Side-chain swaps in a nanobody directed at an archaeal DsrE family protein

The starting design is a nanobody of 126 residues that sets all three of its binding loops against a DsrE family protein from Archaea. The structures and binding effects described here, however plausible, are computed predictions rather than measurements.

Target sequence: MKTLTIILKSGAMMNMDGNFAVKLAESALKKGHKVNMFFYGEGITAIIDKQAPKRFPNLGTTIKELMDKGMVVAACSTCANARGIYEENVIEGCKIGSLTNDLSKYIADSDRVITLTR

Starting nanobody: QVQLVETGGGLVQPGGSLRLSCTASGFTLEDYIMRWVRQAPGKGLEWLSGINFDGNYKTYADSVKGRFTISRDNAKNTLYLQMNSLQPDDTAVYFCAAGLPYADLRSDDYGGWQYWGQGTQVTVSS

Computed backbone of the complex, before any changes:
Amino acid sequence: MKTLTIILKSGAMMNMDGNFAVKLAESALKKGHKVNMFFYGEGITAIIDKQAPKRFPNLGTTIKELMDKGMVVAACSTCANARGIYEENVIEGCKIGSLTNDLSKYIADSDRVITLTR
Amino acid sequence: QVQLVETGGGLVQPGGSLRLSCTASGFTLEDYIMRWVRQAPGKGLEWLSGINFDGNYKTYADSVKGRFTISRDNAKNTLYLQMNSLQPDDTAVYFCAAGLPYADLRSDDYGGWQYWGQGTQVTVSS
């Protein structure tokens, strides 16, 4: 068992980074690995609790399903709060955390760290 | 030797409370997602609650939401279930289980749940 941390910096509708991130996370979980996902910058939009994309996969629903399967998630509080996003309007169980307390711990605990950004 | 041991069961009056503990030996609980299930007399297993590795994500069956609270203390290698407002229908044997990554916290699917406790009896009766 190894631990993978994925840092998602891209917005939910910006490009395919979110779609790749959830597929990578699912594959790693299926192989018996722990997965952390940290949402930074525009990536914070992936955890809003009322996503309703018309023609695209719903990242929020997929993230929730992966949390039910053991994925650990946290989001940058500075990034979230700057966008009017707080714990009451994100997917239940998503922590609004910090670089110092959450991301640094994820990186320290991980065998691999992957950053998805433009 | 690897095992999970439940404790804290017993007889309680309707409306009462109990706290169940599930202690792991021979393995590190922090590496597992955990859940509670129960089996009432003559019934199948019923999923109650699940909790992720760090304890920040918790799930509950509708039948216990608001009355039961799952928690874990990874430093003590122990899982807990606080049960409040107990009713006669809560009478059952309660089991804890430890799951591998990708085991489903919300499912009555029991695949991926590698370790199981022996169970502890809870009886709610006047």

Numbering is sequential along each chain, not by an antibody scheme. In the binder's CDR3, Tyr102 lies against target Glu26, Leu29, Lys30 and Lys69, hydrogen bonding to Glu26 and, backbone to backbone, to Lys69. Binder Asp104 and Arg106 form salt bridges with target Lys69 and Asp68, respectively. CDR2 rests Phe53 on target Lys34 and Gly70, and Tyr57 around target Met67 and Asp68, while Asp31 of CDR1 pairs with target Lys34. Each round modifies the current lead, the best design so far.

Round 1 swaps tyrosine 102 to glutamate and aspartate 104 to histidine, which is likely a major setback. The variant cannot be placed reliably on the target. It gives up both the ring against target Leu29 and the charge that pairs with target Lys69, and either loss could be responsible.

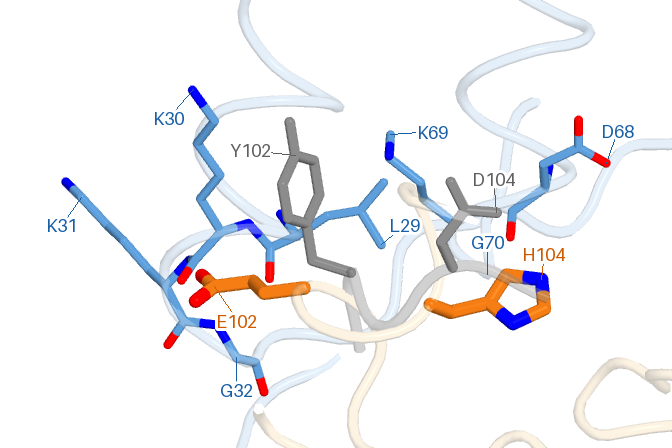
Tyrosine 102 to glutamate and aspartate 104 to histidine, overlaid on the earlier pose, with old side chains gray, new ones orange and target residues, including Leu29, Lys30 and Lys69, blue. Each close-up shows one of several predicted models, with close polar atoms joined by dashes; some don't hold up in repeat predictions, and the text doesn't count them.

In round 2, swapping threonine 28 to serine and tyrosine 102 to phenylalanine is predicted to impair binding severely. No dependable binding mode emerges. Binder Thr28 has no stable contact, so suspicion falls on the missing tyrosine hydroxyl and its bond to target Glu26, although the swaps are not separated.

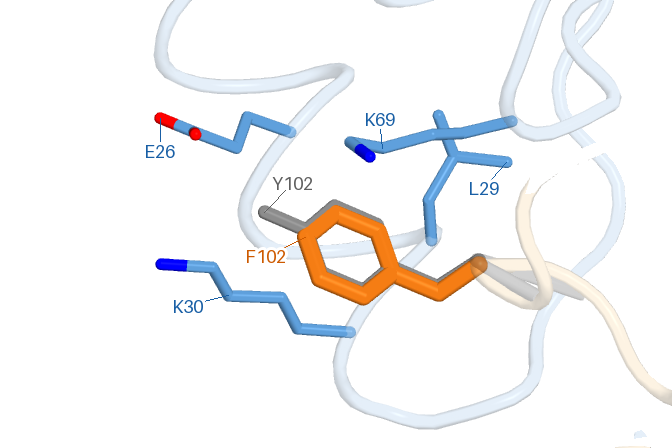
Tyrosine 102 to phenylalanine beside target Glu26, Leu29, Lys30 and Lys69.

With asparagine 56 to glutamate, tyrosine 102 to phenylalanine and serine 107 to glycine in round 3, the binder may well bind far less avidly, by prediction. Its placement is uncertain. In the current lead, Asn56 only grazes target Gly93 and Lys95, and Ser107 makes no lasting contact. The lost hydroxyl, the added charge or a more flexible CDR3 could each contribute.

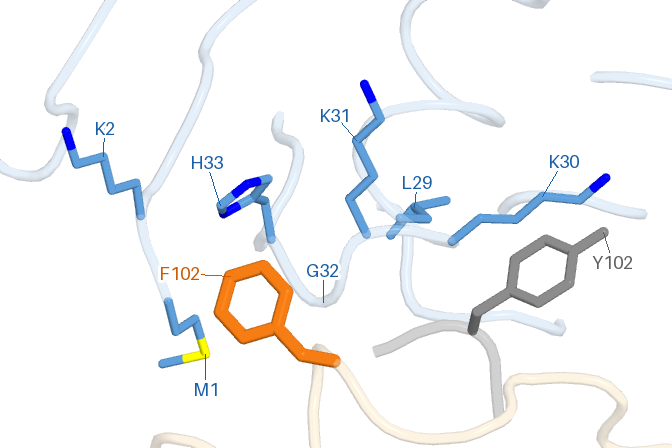
Tyrosine 102 to phenylalanine, overlaid on the earlier pose, near target Leu29, Lys30, Gly32 and His33.

If tyrosine 102 to phenylalanine and serine 107 to glycine are introduced, as in round 4, the target is expected to find the binder a looser partner. The complex again remains unsettled. The decline is smaller than in round 3, which differs only by Glu56, suggesting that glutamate suits that binder position poorly.

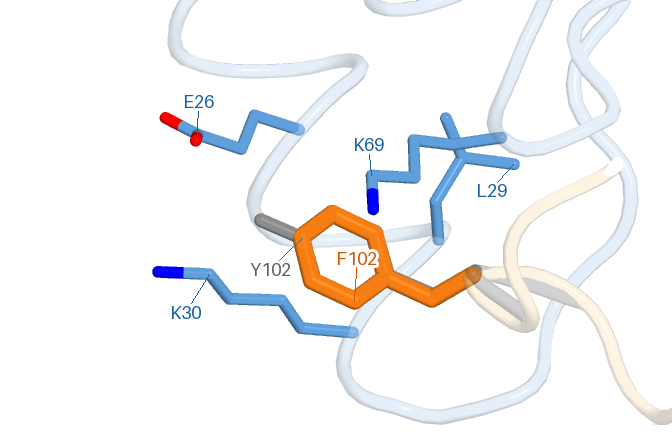
Tyrosine 102 to phenylalanine among target Glu26, Leu29, Lys30 and Lys69.

Round 5 swaps asparagine 56 to tyrosine and aspartate 104 to serine, and computed affinity improves greatly over the current lead. Tyr56 lies against target Gly93 and Lys95, which asparagine scarcely reached, and binder Phe53 gains contact with target Val72. Ser104 gives up the salt bridge to target Lys69 and merely brushes Asp68. A broad ring plausibly fits the exposed glycine backbone and the lysine's hydrocarbon stem, but neither swap can claim the gain alone. Both are carried forward.

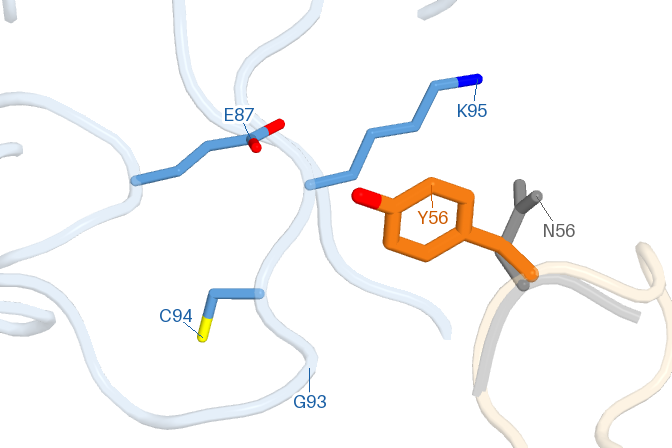
Asparagine 56 to tyrosine beside target Glu87, Gly93, Cys94 and Lys95.

With asparagine 52 to serine and tyrosine 102 to glutamate in round 6, the modelled interaction is strongly disfavoured. No clear docking results. Binder Asn52 touches target Gly70 and hydrogen bonds to the backbone of Met71, which the shorter serine may not reach. Glu102 would also bring a negative charge close to target Glu26.

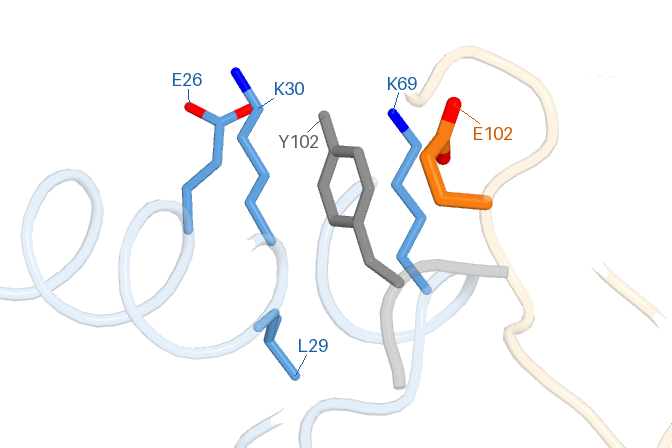
Tyrosine 102 to glutamate, overlaid on the earlier pose, with target Glu26, Leu29, Lys30 and Lys69.

Round 7 combines threonine 28 to serine, tyrosine 102 to phenylalanine and glycine 111 to serine, and is likely an improvement. Phe102 loses the hydrogen bond to target Glu26 but nestles against that residue, Leu29, Lys30 and Lys69, keeping the backbone bond to Lys69. Neither new serine contacts the target steadily, and the contacts do not readily explain the gain. The hydroxyl is evidently dispensable here, so the declines in rounds 2 to 4 probably depend on the surrounding sequence. All three swaps join the current lead.

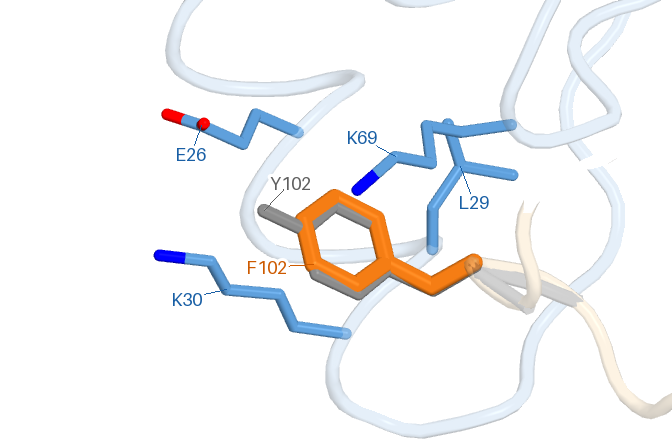
Tyrosine 102 to phenylalanine with target Glu26, Leu29, Lys30 and Lys69.

When introduced in round 8, aspartate 54 to methionine and leucine 105 to tyrosine sharply impair predicted binding. The variant has no trustworthy position on the target. Binder Asp54 only skims target Val72, whereas Leu105 leans on target Asp68 and shares a backbone hydrogen bond with it. A bulkier ring might disturb that close approach.

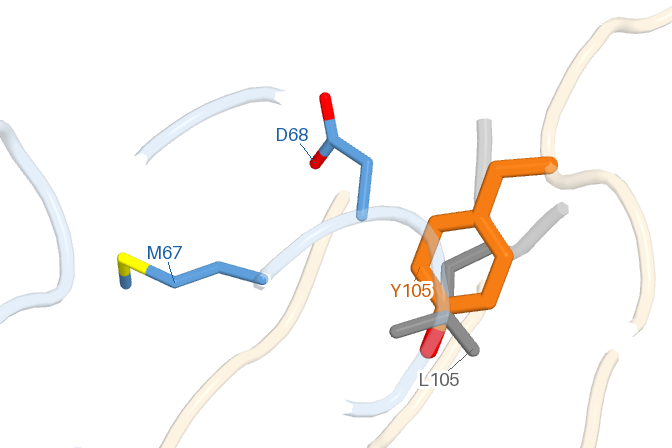
Leucine 105 to tyrosine, overlaid on the earlier pose, beside target Met67 and Asp68.

With aspartate 31 to methionine, asparagine 52 to histidine and proline 101 to threonine, the round 9 binder is expected to bind much less avidly. Its new contacts cannot be assigned, but every binding loop is altered. Methionine cannot form the salt bridge to target Lys34, histidine may fit poorly at target Gly70 and Met71, and threonine replaces a rigid proline seated on target Leu29, Gly32 and His33.

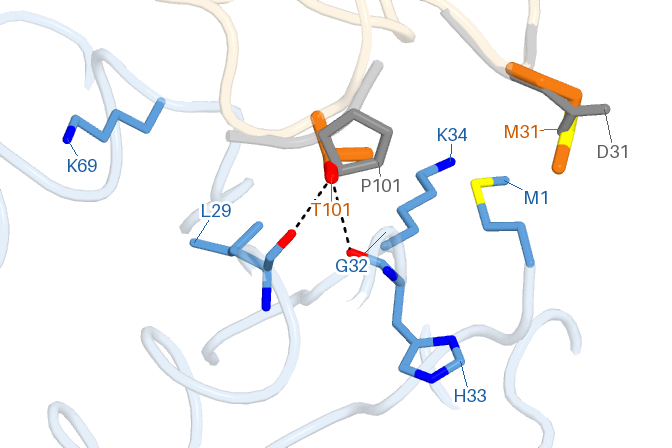
Proline 101 to threonine and aspartate 31 to methionine near target Met1, Leu29, Gly32, His33 and Lys34.

If aspartate 54 to asparagine and phenylalanine 102 to glutamate are engineered in, as in round 10, the target is predicted to find the binder a far looser partner. No convincing complex forms. Glutamate at binder position 102 has now fared badly with different accompanying swaps, consistent with a poor match to nonpolar Leu29 and acidic Glu26 on the target.

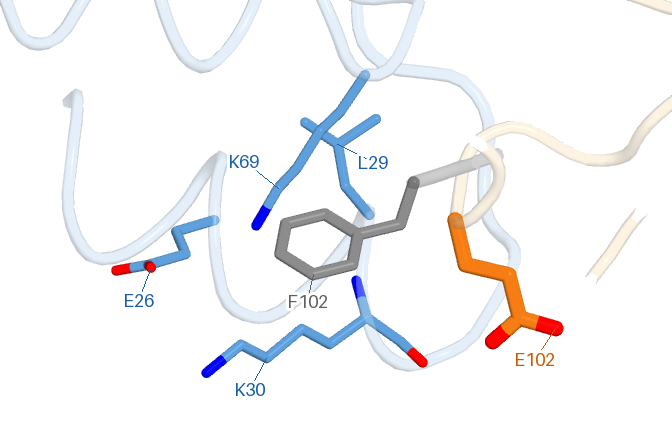
Phenylalanine 102 to glutamate beside target Glu26, Leu29, Lys30 and Lys69.

Round 11 swaps tyrosine 56 to asparagine, phenylalanine 102 to tyrosine and glutamine 114 to lysine, and affinity in silico declines steeply. In the current lead, Tyr56 hydrogen bonds to target Glu87 and rests on Lys95, whereas Asn56 only grazes target Gly93 and Lys95. Binder Phe53 also loses target Val72, and Lys114 makes no stable contact. Tyr102 regains its bond to target Glu26 and Pro101 reaches target Met1, apparently without compensating.

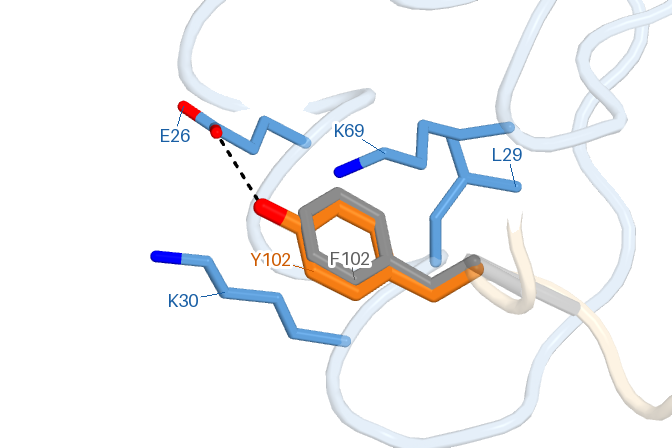
Phenylalanine 102 to tyrosine beside target Glu26, Leu29, Lys30 and Lys69.

With phenylalanine 102 to threonine and arginine 106 to serine in round 12, interaction is computed to be heavily disfavoured. The binder's orientation is unresolved. Threonine is probably too small to cover the ring's site around target Leu29 and Lys30, and serine cannot replace the arginine's salt bridge to target Asp68. Any relief of repulsion from nearby target Lys64 seems insufficient.

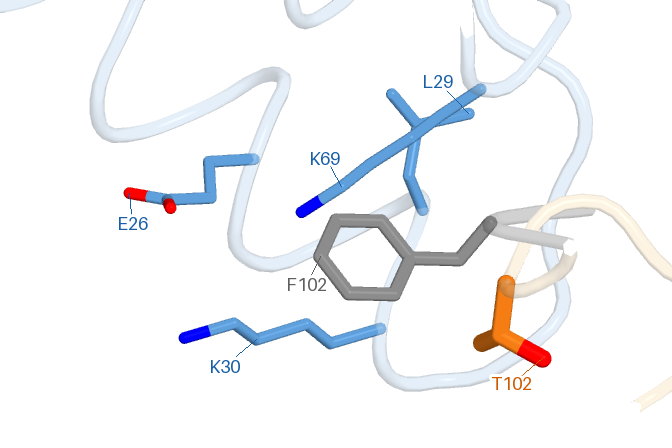
Phenylalanine 102 to threonine among target Glu26, Leu29, Lys30 and Lys69.

Round 13, tyrosine 56 to asparagine with phenylalanine 102 to tyrosine, is likely a large setback. The bond to target Glu26 returns, but the one to Glu87 goes. Binder Asn52 loses target Gly70 and Met71, Pro101 trades target Leu29 for Met1, and Tyr57 gains target Glu92. Lys114 is therefore unnecessary for a decline like that of round 11. Since the round 5 design does well with Tyr102, losing Tyr56 is the likelier main cause.

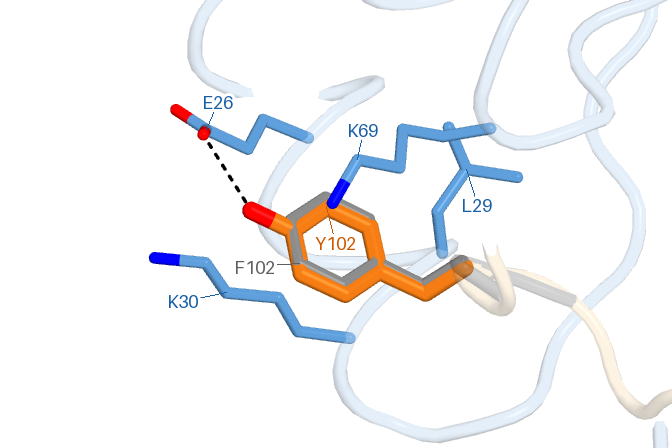
Phenylalanine 102 to tyrosine with target Glu26, Leu29, Lys30 and Lys69.

Introduced together in round 14, phenylalanine 53 to aspartate, tyrosine 56 to valine and phenylalanine 102 to lysine greatly impair modelled binding. No reliable arrangement is found. The swaps remove three aromatic rings, including the one covering target Lys34, Gly70 and Val72, and smaller or charged replacements presumably cannot supply the same flat surfaces.

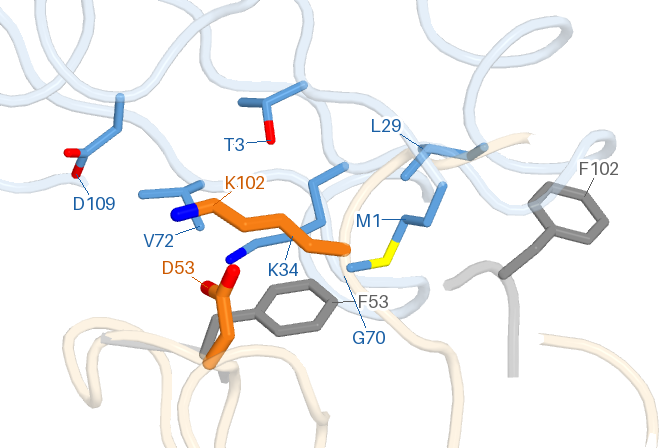
Phenylalanine 102 to lysine and phenylalanine 53 to aspartate, overlaid on the earlier pose, near target Leu29, Lys34, Gly70 and Val72.

With isoleucine 33 to histidine, serine 104 to histidine and leucine 105 to lysine in round 15, predictions suggest the binder may well bind far less avidly. Where it would sit is unclear. In the current lead, Ile33 brushes target Gly70, Ser104 touches target Lys69 and Leu105 lies on target Asp68. The histidines may crowd this stretch, and the new lysine adds positive charge near target Lys64 and Lys69.

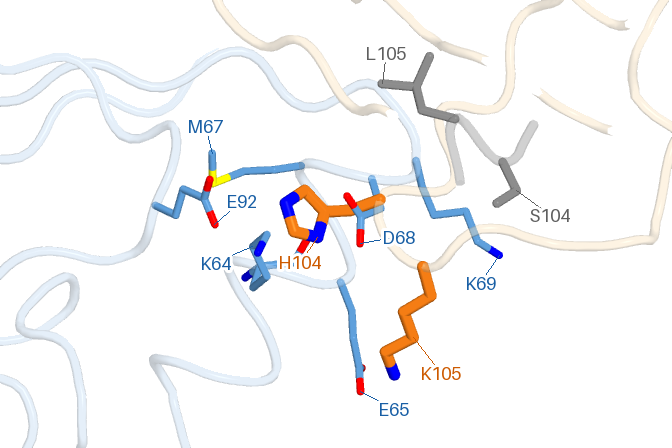
Serine 104 to histidine and leucine 105 to lysine, overlaid on the earlier pose, near target Lys64, Asp68 and Lys69.

If phenylalanine 53 to tryptophan, tyrosine 56 to isoleucine and phenylalanine 102 to methionine are built in, as in round 16, the binder is expected to be a much looser partner. It settles into no definite position. All the replacements are hydrophobic, so that property alone seems inadequate. Tryptophan may be too large beside target Gly70, and isoleucine cannot hydrogen bond to target Glu87.

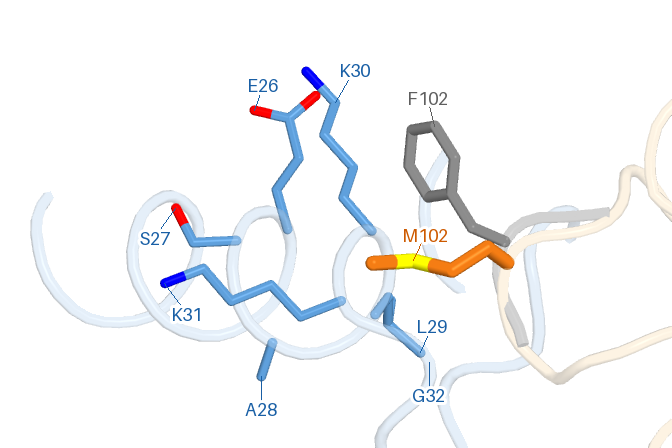
Phenylalanine 102 to methionine, overlaid on the earlier pose, near target Glu26, Leu29 and Lys30.

Round 17 swaps phenylalanine 102 to methionine and arginine 106 to lysine, and computed affinity declines relative to the current lead. Met102 keeps the contacts with target Leu29, Lys30 and Lys69, including the backbone bond, but loses Glu26. Lys106 still touches target Asp68 and remains near the like charge of Lys64, yet forms no salt bridge. Either loss could outweigh the contact that binder Tyr56 gains with target Gly93.

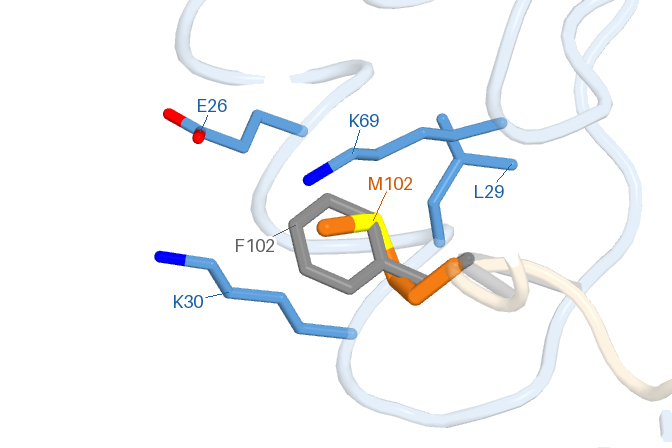
Phenylalanine 102 to methionine beside target Glu26, Leu29, Lys30 and Lys69.

With tyrosine 56 to aspartate and tyrosine 57 to lysine in round 18, interaction is predicted to be strongly disfavoured. The bound geometry is uncertain. Binder Tyr57 spans target Lys64, Met67, Asp68 and Gly93 and hydrogen bonds to Asp68, a role lysine is unlikely to reproduce. Asp56 would also offer target Glu87 a like charge instead of a hydroxyl.

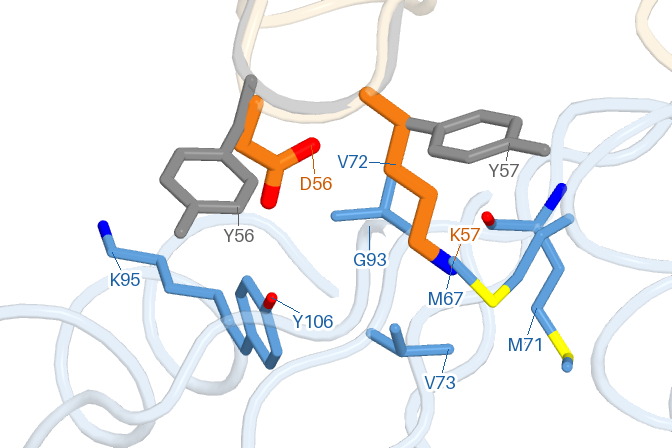
Tyrosine 57 to lysine and tyrosine 56 to aspartate, overlaid on the earlier pose, near target Met67, Gly93 and Lys95.

The best design overall comes from round 7 and differs from the start by Ser28, Tyr56, Phe102, Ser104 and Ser111. It is predicted to bind far better than the starting nanobody, although confidence in its modelled interface is only moderate.

Final sequence: QVQLVETGGGLVQPGGSLRLSCTASGFSLEDYIMRWVRQAPGKGLEWLSGINFDGYYKTYADSVKGRFTISRDNAKNTLYLQMNSLQPDDTAVYFCAAGLPFASLRSDDYSGWQYWGQGTQVTVSS

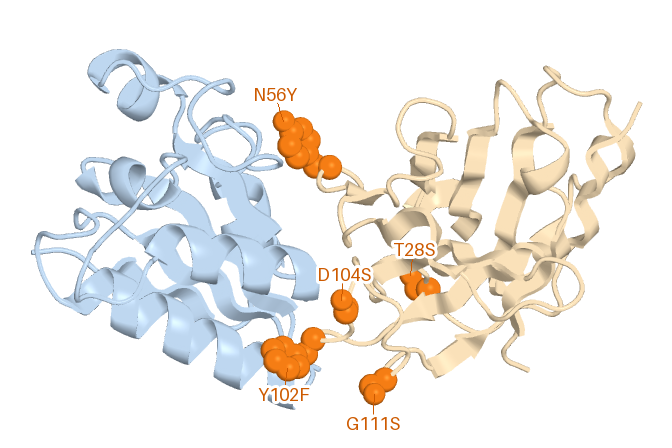
The whole final complex, with the target pale blue, the binder pale orange and side chains that differ from the start as orange spheres.

The predictions favour a binder that lays aromatic rings over this target's glycines, nonpolar side chains and lysine stems. In CDR2, that means Phe53 over target Gly70 and Val72, Tyr56 reaching target Glu87 and Lys95, and Tyr57 at target Met67 and Asp68. In CDR3, it means a ring at position 102 between target Leu29 and Lys69, with phenylalanine favoured only in the company of the other retained swaps. Binder Pro101, a small Ser104 and Leu105 flank that ring, and backbone bonds tie the loop to target Asp68 and Lys69. The favoured polar links join binder Asp31 to target Lys34, Asn52 to the target's Met71 backbone, and Arg106 to target Asp68. Because the swaps come in groups, individual preferences remain inferences, but the predictions argue against charged or small residues at 102, nonaromatic residues at 53, 56 and 57, added bulk or positive charge at 104 and 105, and replacing Arg106.